Interviewer: How does a small helical protein cover a β-sheet face that mixes greasy and aromatic side chains with charged ones? That is the problem posed by small ribosomal subunit protein bS6.

The target is: MPLYEHVMIARQDLSNSQAEGLIEHFGAVLSDNGGKLVDQEYWGVKTMAYKINKNRKGHYAFLRSDAPSSAVQEMERLMRLHDDVMRVLTIKVEEHAEGPSVQMQKRDERDNRRERR

The starting 63-residue minibinder is: GEAELRRELRRIAGMPYAVAVMFLLLLMRGRSRREIERILRIAEEYRPSLARDPHVRRFAASQ

The two are predicted to dock like this:
């Protein structure tokens, strides 16, 4: 079954729970259409560090799926229609990397400064 | 500055491929054609496949 990587960016004004709920929702869409979300990484709210241009703040999620192309197309269609999803990118891959991404390994670089209030 | 841009592009180049593509597209949004060309030249230094990705190339061509 084909393998895919996905990036989803959701509106910044969502709670973390709401953003995680979107991931669960779209995982269910894959399952209902013969696919499976095999891995997910919720990165929380992110902004690009390079500030000269329009930085896009939002909830970032990195997803790995094992699904037929029809299931991925349906999930993407629904993501593009969803009011809270701002961006989606899907890329077919040869293999999934094992273990958490570099981004998850760097979560110890604290965003706690922004949320210590 | 250019040092800050290079640091960001190096970081992007080390991400999983789909993530790197998404971040590169976000970095290029709203920039002039000249700035996009500069960004892509630097990206190619760090990860040539990223600068040549069809999604990235299609975006750059539309500018």
């Amino acid at each position: 079954m084909p393998l895919y990587e996905h990036v989803m960016i959701a509106r910044q004004d969502l709670s973390n729970s709401q953003a995680e709920g979107l991931i669960e929702h779209f995982g269910a869409v894959l399952s209902d259409n013969g696919g499976k979300l095999v891995d997910q990484e919720y990165w929380g709210v992110k902004t690009m560090a390079y500030k000269i241009n329009k930085n896009r703040k939002g909830h970032y999620a990195f997803l790995r799926s094992d699904a037929p192309s029809s299931a991925v197309q349906e999930m993407e269609r629904l993501m593009r229609l969803h009011d809270d999803v701002m961006r989606v990118l899907t890329i077919k891959v040869e293999e999934h990397a094992e273990g958490p991404s570099v981004q998850m390994q760097k979560r110890d670089e604290r965003d706690n400064r922004r949320e210590r209030r | 500055g250019e040092a800050e841009l290079r640091r960001e592009l190096r970081r992007i180049a080390g991400m999983p491929y789909a993530v790197a593509v998404m971040f590169l597209l976000l970095l290029m949004r709203g920039r002039s054609r000249r700035e996009i060309e500069r960004i892509l030249r630097i990206a190619e230094e760090y990860r040539p496949s990223l600068a040549r990705d069809p999604h990235v190339r299609r975006f750059a061509a539309s500018q």

Designer: It has to match both shape and polarity. Every structure and binding effect here is a computed estimate, presumably reasonable, and none is measured. Each step mutates the best binder so far, called the reference.

Interviewer: If we make V19→R, do we lose affinity?

Designer: Yes, predicted affinity falls sharply. V19, in helix 2, rests against the target's V7, W43 and F62. Arginine leaves no reliable binding pose, probably because this hydrophobic patch cannot house a long, charged chain.

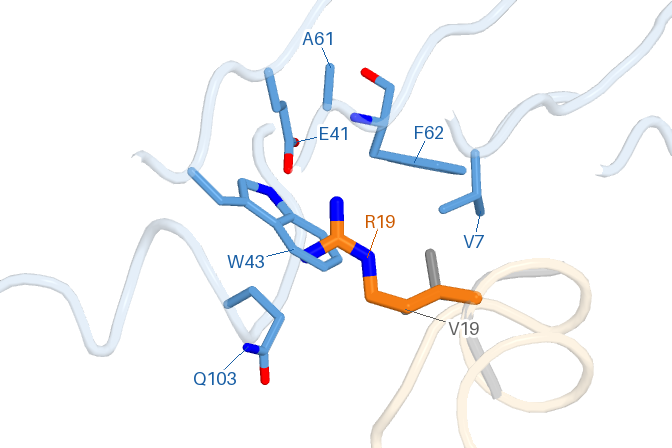
V19→R overlaid on the reference pose, with the old side chain gray, the new one orange, and target residues including V7, W43 and F62 blue. Each close-up shows one of several predicted models, with close polar atoms joined by dashes; the discussion ignores those that don't recur across predictions.

Interviewer: What would you expect P16→I to do to binding?

Designer: Probably weaken it greatly. P16, in the loop before helix 2, touches target F62 and S101, and the variant cannot be placed with confidence. Proline's ring may hold that turn in shape.

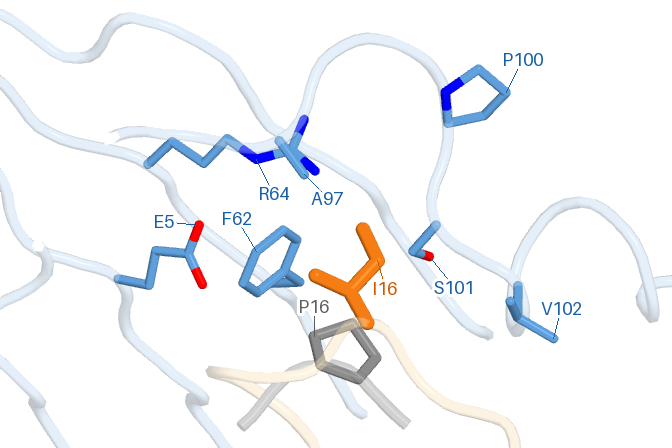
P16→I near target F62 and S101.

Interviewer: True or false: M22→L + L27→F would outperform the reference.

Designer: False, it is predicted to underperform badly. In helix 2, M22 spans target V7, I9, R87, V88 and L89, while L27 meets target M48 and Y50. No dependable pose remains, and neither mutation can be singled out.

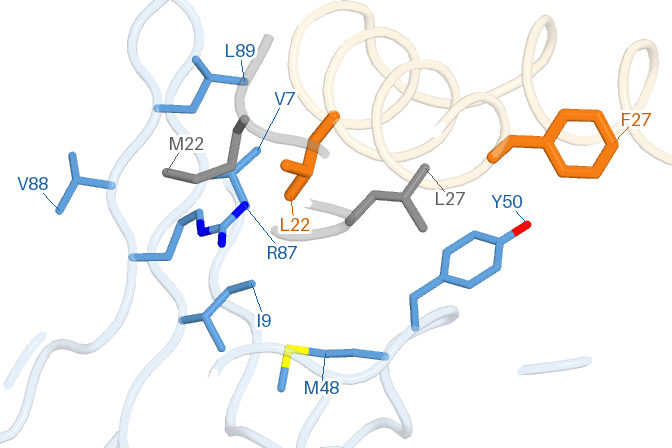
M22→L + L27→F with target V7, I9, M48, Y50 and L89.

Interviewer: How does M22→Y look?

Designer: Poor; modelled binding deteriorates, and the pose becomes uncertain. A rigid ring presumably follows the target's strands less well than flexible methionine.

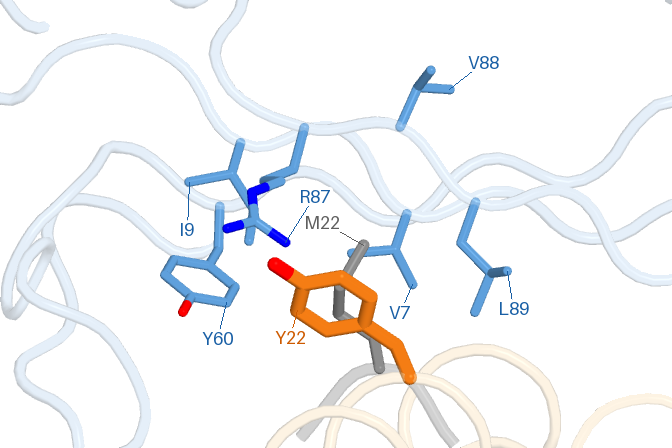
M22→Y with target V7, I9, R87 and L89.

Interviewer: Does Y17→L push affinity up or down?

Designer: Up, in the prediction, so this becomes the reference. At the start of helix 2, leucine keeps tyrosine's contact with target I91, and a backbone hydrogen bond to target E5 appears. The smaller side chain may let the helix settle closer.

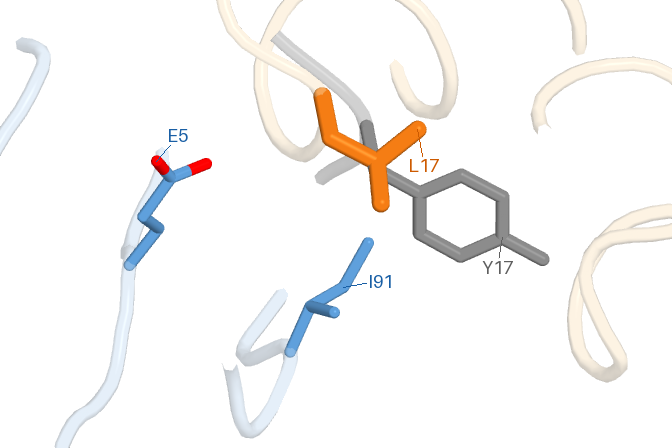
Y17→L beside target E5 and I91.

Interviewer: True or false: P16→R + L27→V makes a weaker binder.

Designer: True, it is predicted to be far weaker. In the reference, P16 leans on target F62 and L27 on target M48, but the variant has no trustworthy pose. Losing proline may suffice, given the isoleucine result, though valine could contribute.

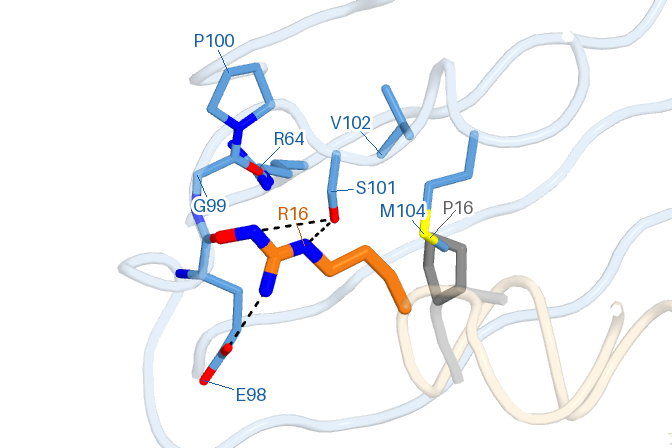
P16→R near target R64, P100 and S101.

Interviewer: If we make E8→Y + R29→E, do we lose affinity?

Designer: No, predicted affinity rises greatly, and both are carried forward. In helix 1, E8 only grazes target M48 and A49, whereas tyrosine lies against target M48 and Y50. Loop residue R29 faces like charges on target R56 and R87, and glutamate forms salt bridges with both. Added packing and relieved repulsion could each matter.

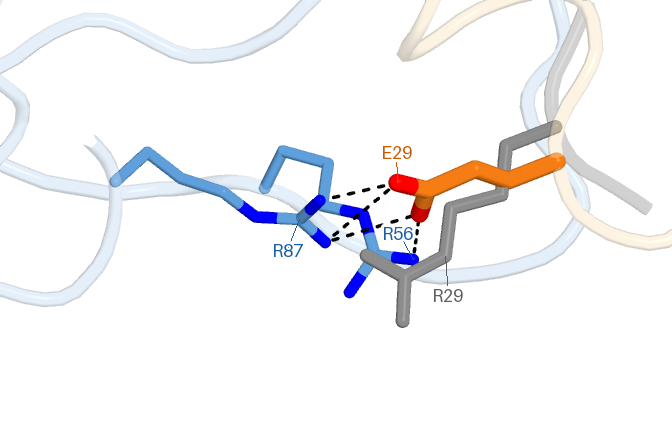
R29→E with target R56 and R87.

Interviewer: What should V21→Y do to binding, if anything?

Designer: It is expected to weaken it severely. Either residue at this helix 2 position touches target L89 and I91, but the binder's H55 loses its contact with L89 and its hydrogen bond to the target's T90 backbone. The ring may crowd H55 out.

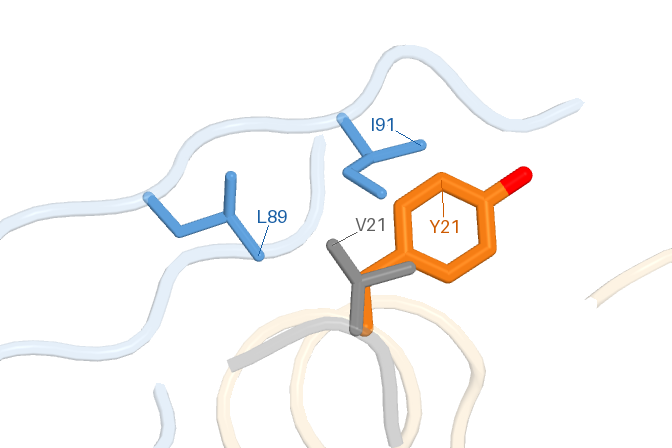
V21→Y with target L89 and I91.

Interviewer: True or false: L27→F + R31→K would beat the reference.

Designer: False, they are predicted to tie, so the reference stays. Phenylalanine meets target Y50 as leucine does, and loop position 31 has no lasting contact either way. Binder L26 gains a backbone hydrogen bond to target R56, while helix 1 loses some packing.

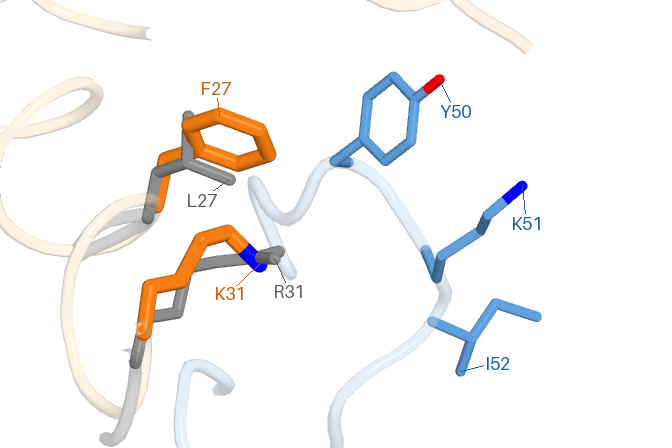
L27→F + R31→K near target Y50, K51 and I52.

Interviewer: How does F23→E look for binding?

Designer: Promising: computed binding improves, making this the reference. F23, in helix 2, sits against target W43, M48 and Y60. Glutamate still touches Y60 and hydrogen-bonds to both it and the target's A49 backbone. This greasy-looking spot apparently offers polar partners that phenylalanine cannot use.

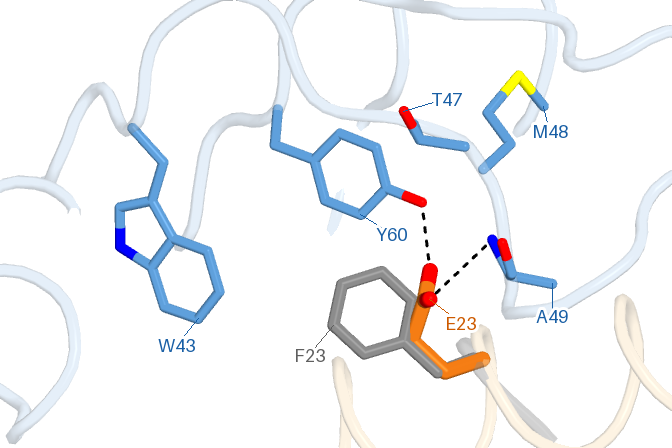
F23→E among target W43, M48, A49 and Y60.

Interviewer: Does D53→V move affinity up or down?

Designer: Neither direction, by prediction, and it is not kept. Both side chains at this loop position merely brush target I91.

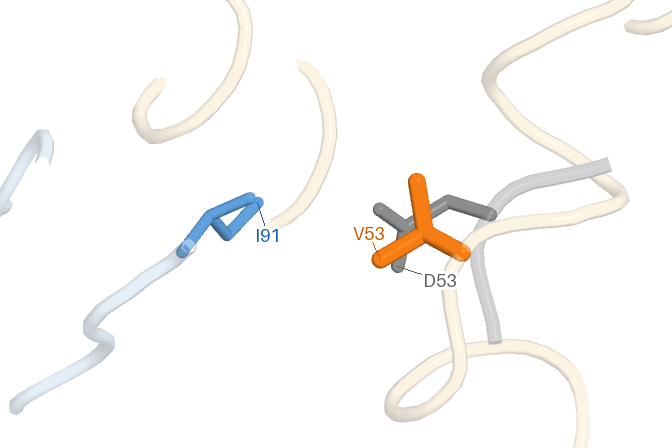
D53→V near target I91.

Interviewer: True or false: M22→Y + L27→V weakens binding.

Designer: True, modelled binding is weaker. Tyrosine retains target V7, I9 and R87 but loses V88 and L89, and valine scarcely reaches target Y50. The binder's E23 also loses its bond to target A49, and E29 its bridge to target R87. This agrees with M22→Y alone, without clearing valine.

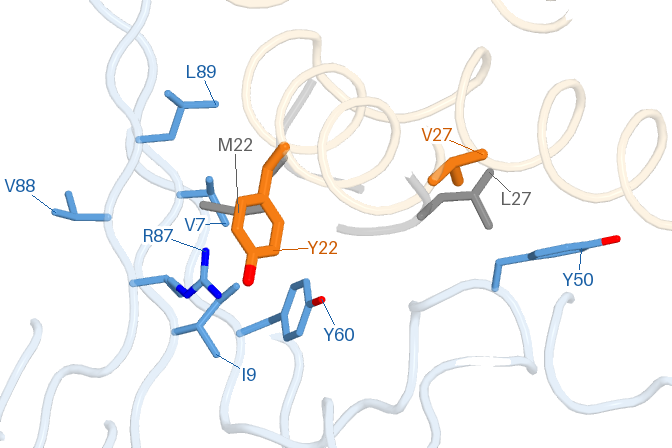
M22→Y + L27→V with target V7, I9, Y50, R87 and L89.

Interviewer: If we make E29→D, do we lose affinity?

Designer: No, predicted affinity holds, and E29 stays. The shorter aspartate gives up the salt bridge to target R87, which suggests that the bridge itself is dispensable.

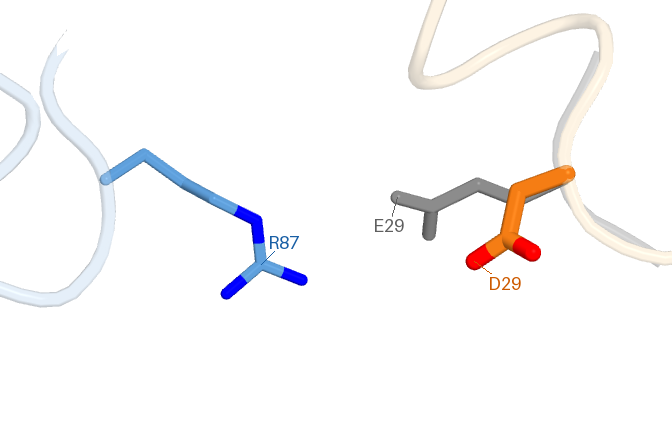
E29→D near target R87.

Interviewer: What do you expect from G14→Y + E23→L?

Designer: I expect weaker binding. G14, ending helix 1, skims target Q103, and tyrosine finds no stable partner. Leucine touches target M48 but cannot make glutamate's hydrogen bonds to target A49 and Y60. That loss is a plausible cause, though it is not isolated.

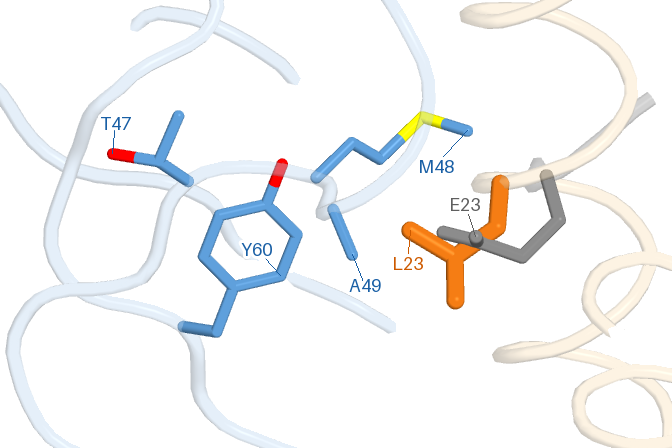
E23→L with target M48, A49 and Y60.

Interviewer: True or false: A18→T would outperform the reference.

Designer: False, the prediction is a tie, so alanine stays. A18, in helix 2, contacts target E5, H6 and I91, with a backbone hydrogen bond to E5. Threonine also bonds to E5 and adds target V7 and L89, but binder L17 loses its own bond to E5, perhaps offsetting the gain.

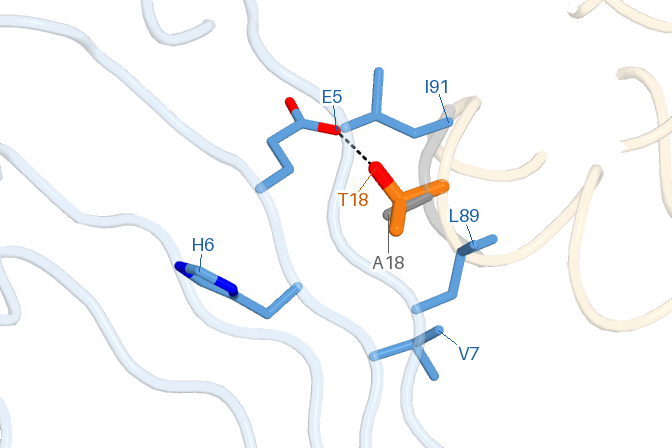
A18→T among target E5, H6, V7, L89 and I91.

Interviewer: How does G1→F + E29→W look?

Designer: Very poor; predicted binding drops steeply. The terminal G1 hardly reaches target Y50, E29 pairs with target R87, and neither replacement holds a contact. Since aspartate loses that bridge harmlessly, the contacts do not explain this drop.

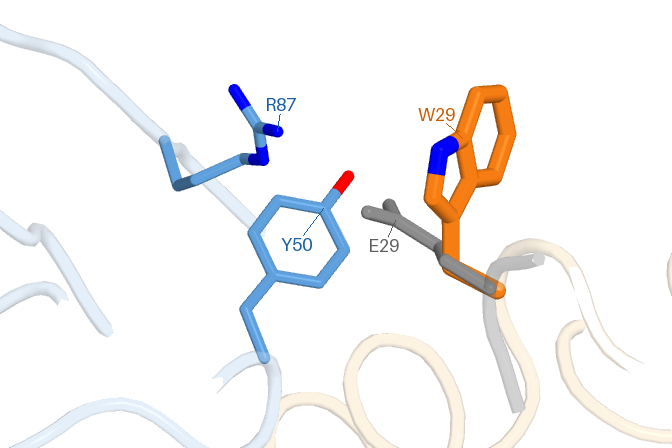
E29→W with target Y50 and R87.

Interviewer: Would G14→Q push affinity up or down?

Designer: Neither, it seems from the prediction, so glycine remains. Glutamine likewise only skims target Q103, while binder R31 comes near the like charge of target K51.

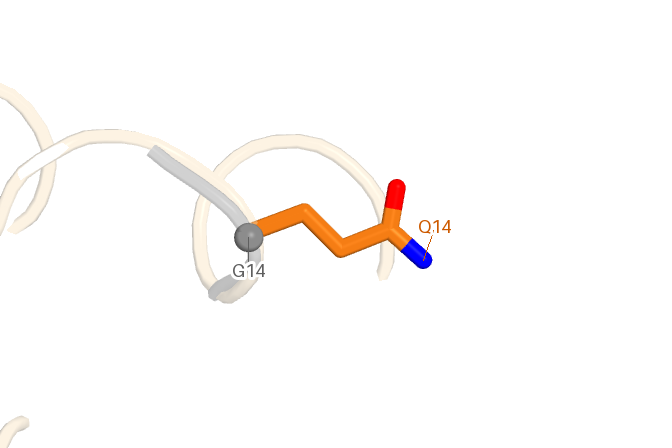
G14→Q, with no target residue close enough to draw.

Interviewer: True or false: V19→W makes a weaker binder.

Designer: True, far weaker as modelled. Valine nestles among target V7, W43, Y60 and F62, while tryptophan keeps only W43 and Y60. Binder residues 16 to 18 lose contacts too, as though the bulk pries the helix away.

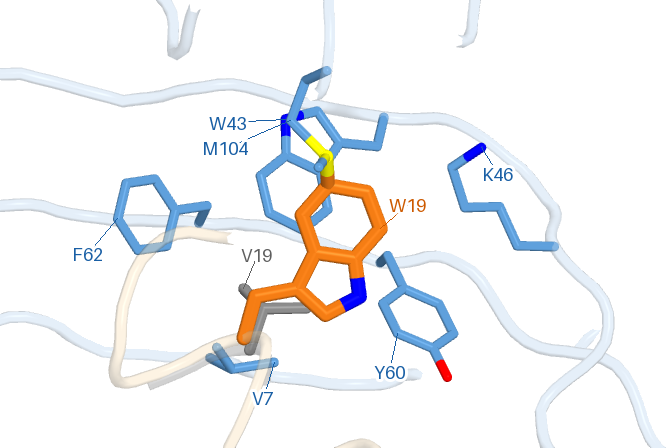
V19→W among target V7, W43, Y60 and F62.

Interviewer: If we make P16→R + V21→L, do we lose affinity?

Designer: Yes, predicted affinity falls. Arginine keeps target F62, loses W43 and S101, and approaches the target's positive R64. Leucine keeps target L89 but loses I91. The backbone bonds from binder L17 and A18 to target E5 also vanish. Either mutation could be responsible.

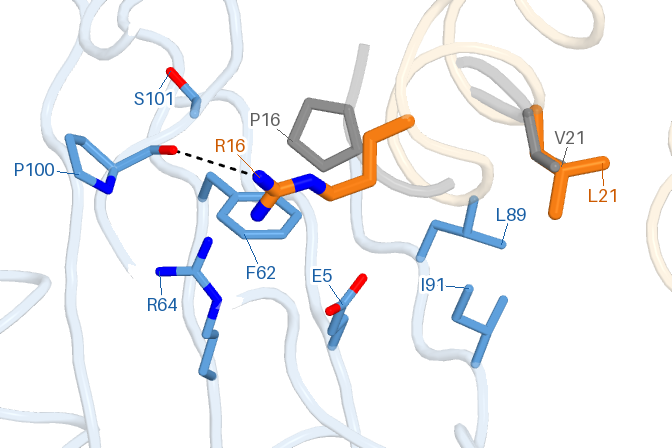
P16→R + V21→L with target F62, R64, L89 and I91.

Interviewer: Which design ranks best overall?

Designer: The one carrying E8→Y + Y17→L + F23→E + R29→E. It is predicted to bind far better than the start, with a confidently modelled interface.

Its sequence is: GEAELRRYLRRIAGMPLAVAVMELLLLMEGRSRREIERILRIAEEYRPSLARDPHVRRFAASQ

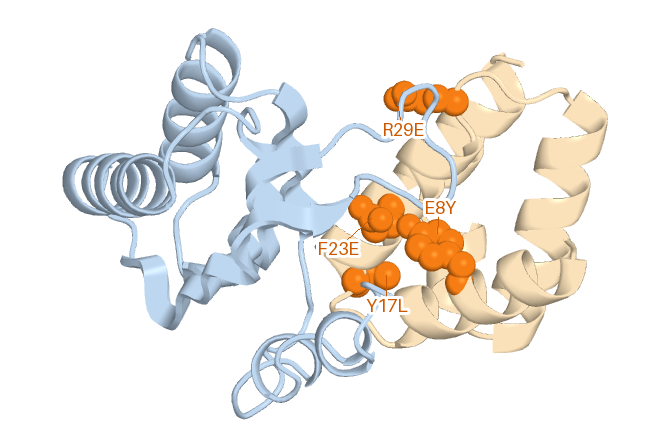
The final complex, with the target pale blue, the binder pale orange, and side chains that differ from the start as orange spheres.

Interviewer: What does this target want from a binder?

Designer: The predictions favor a closely fitted hydrophobic core along binder helix 2: proline leading in at 16, compact valines at 19 and 21, and flexible methionine at 22 across the target's strands. Leucine is preferred to tyrosine at 17, and glutamate at 23 supplies hydrogen bonds to target A49 and Y60. At the edges they favor, as a pair, tyrosine at 8 against target Y50 and an acidic residue at 29 near target R87.

Binder positions 14, 18, 27, 31 and 53 tolerate some change without predicted gain. The predictions argue against replacing P16, putting arginine at 19, or placing large aromatics at 19, 21 or 22, and, less certainly, against pointing positive charge at the target's arginines.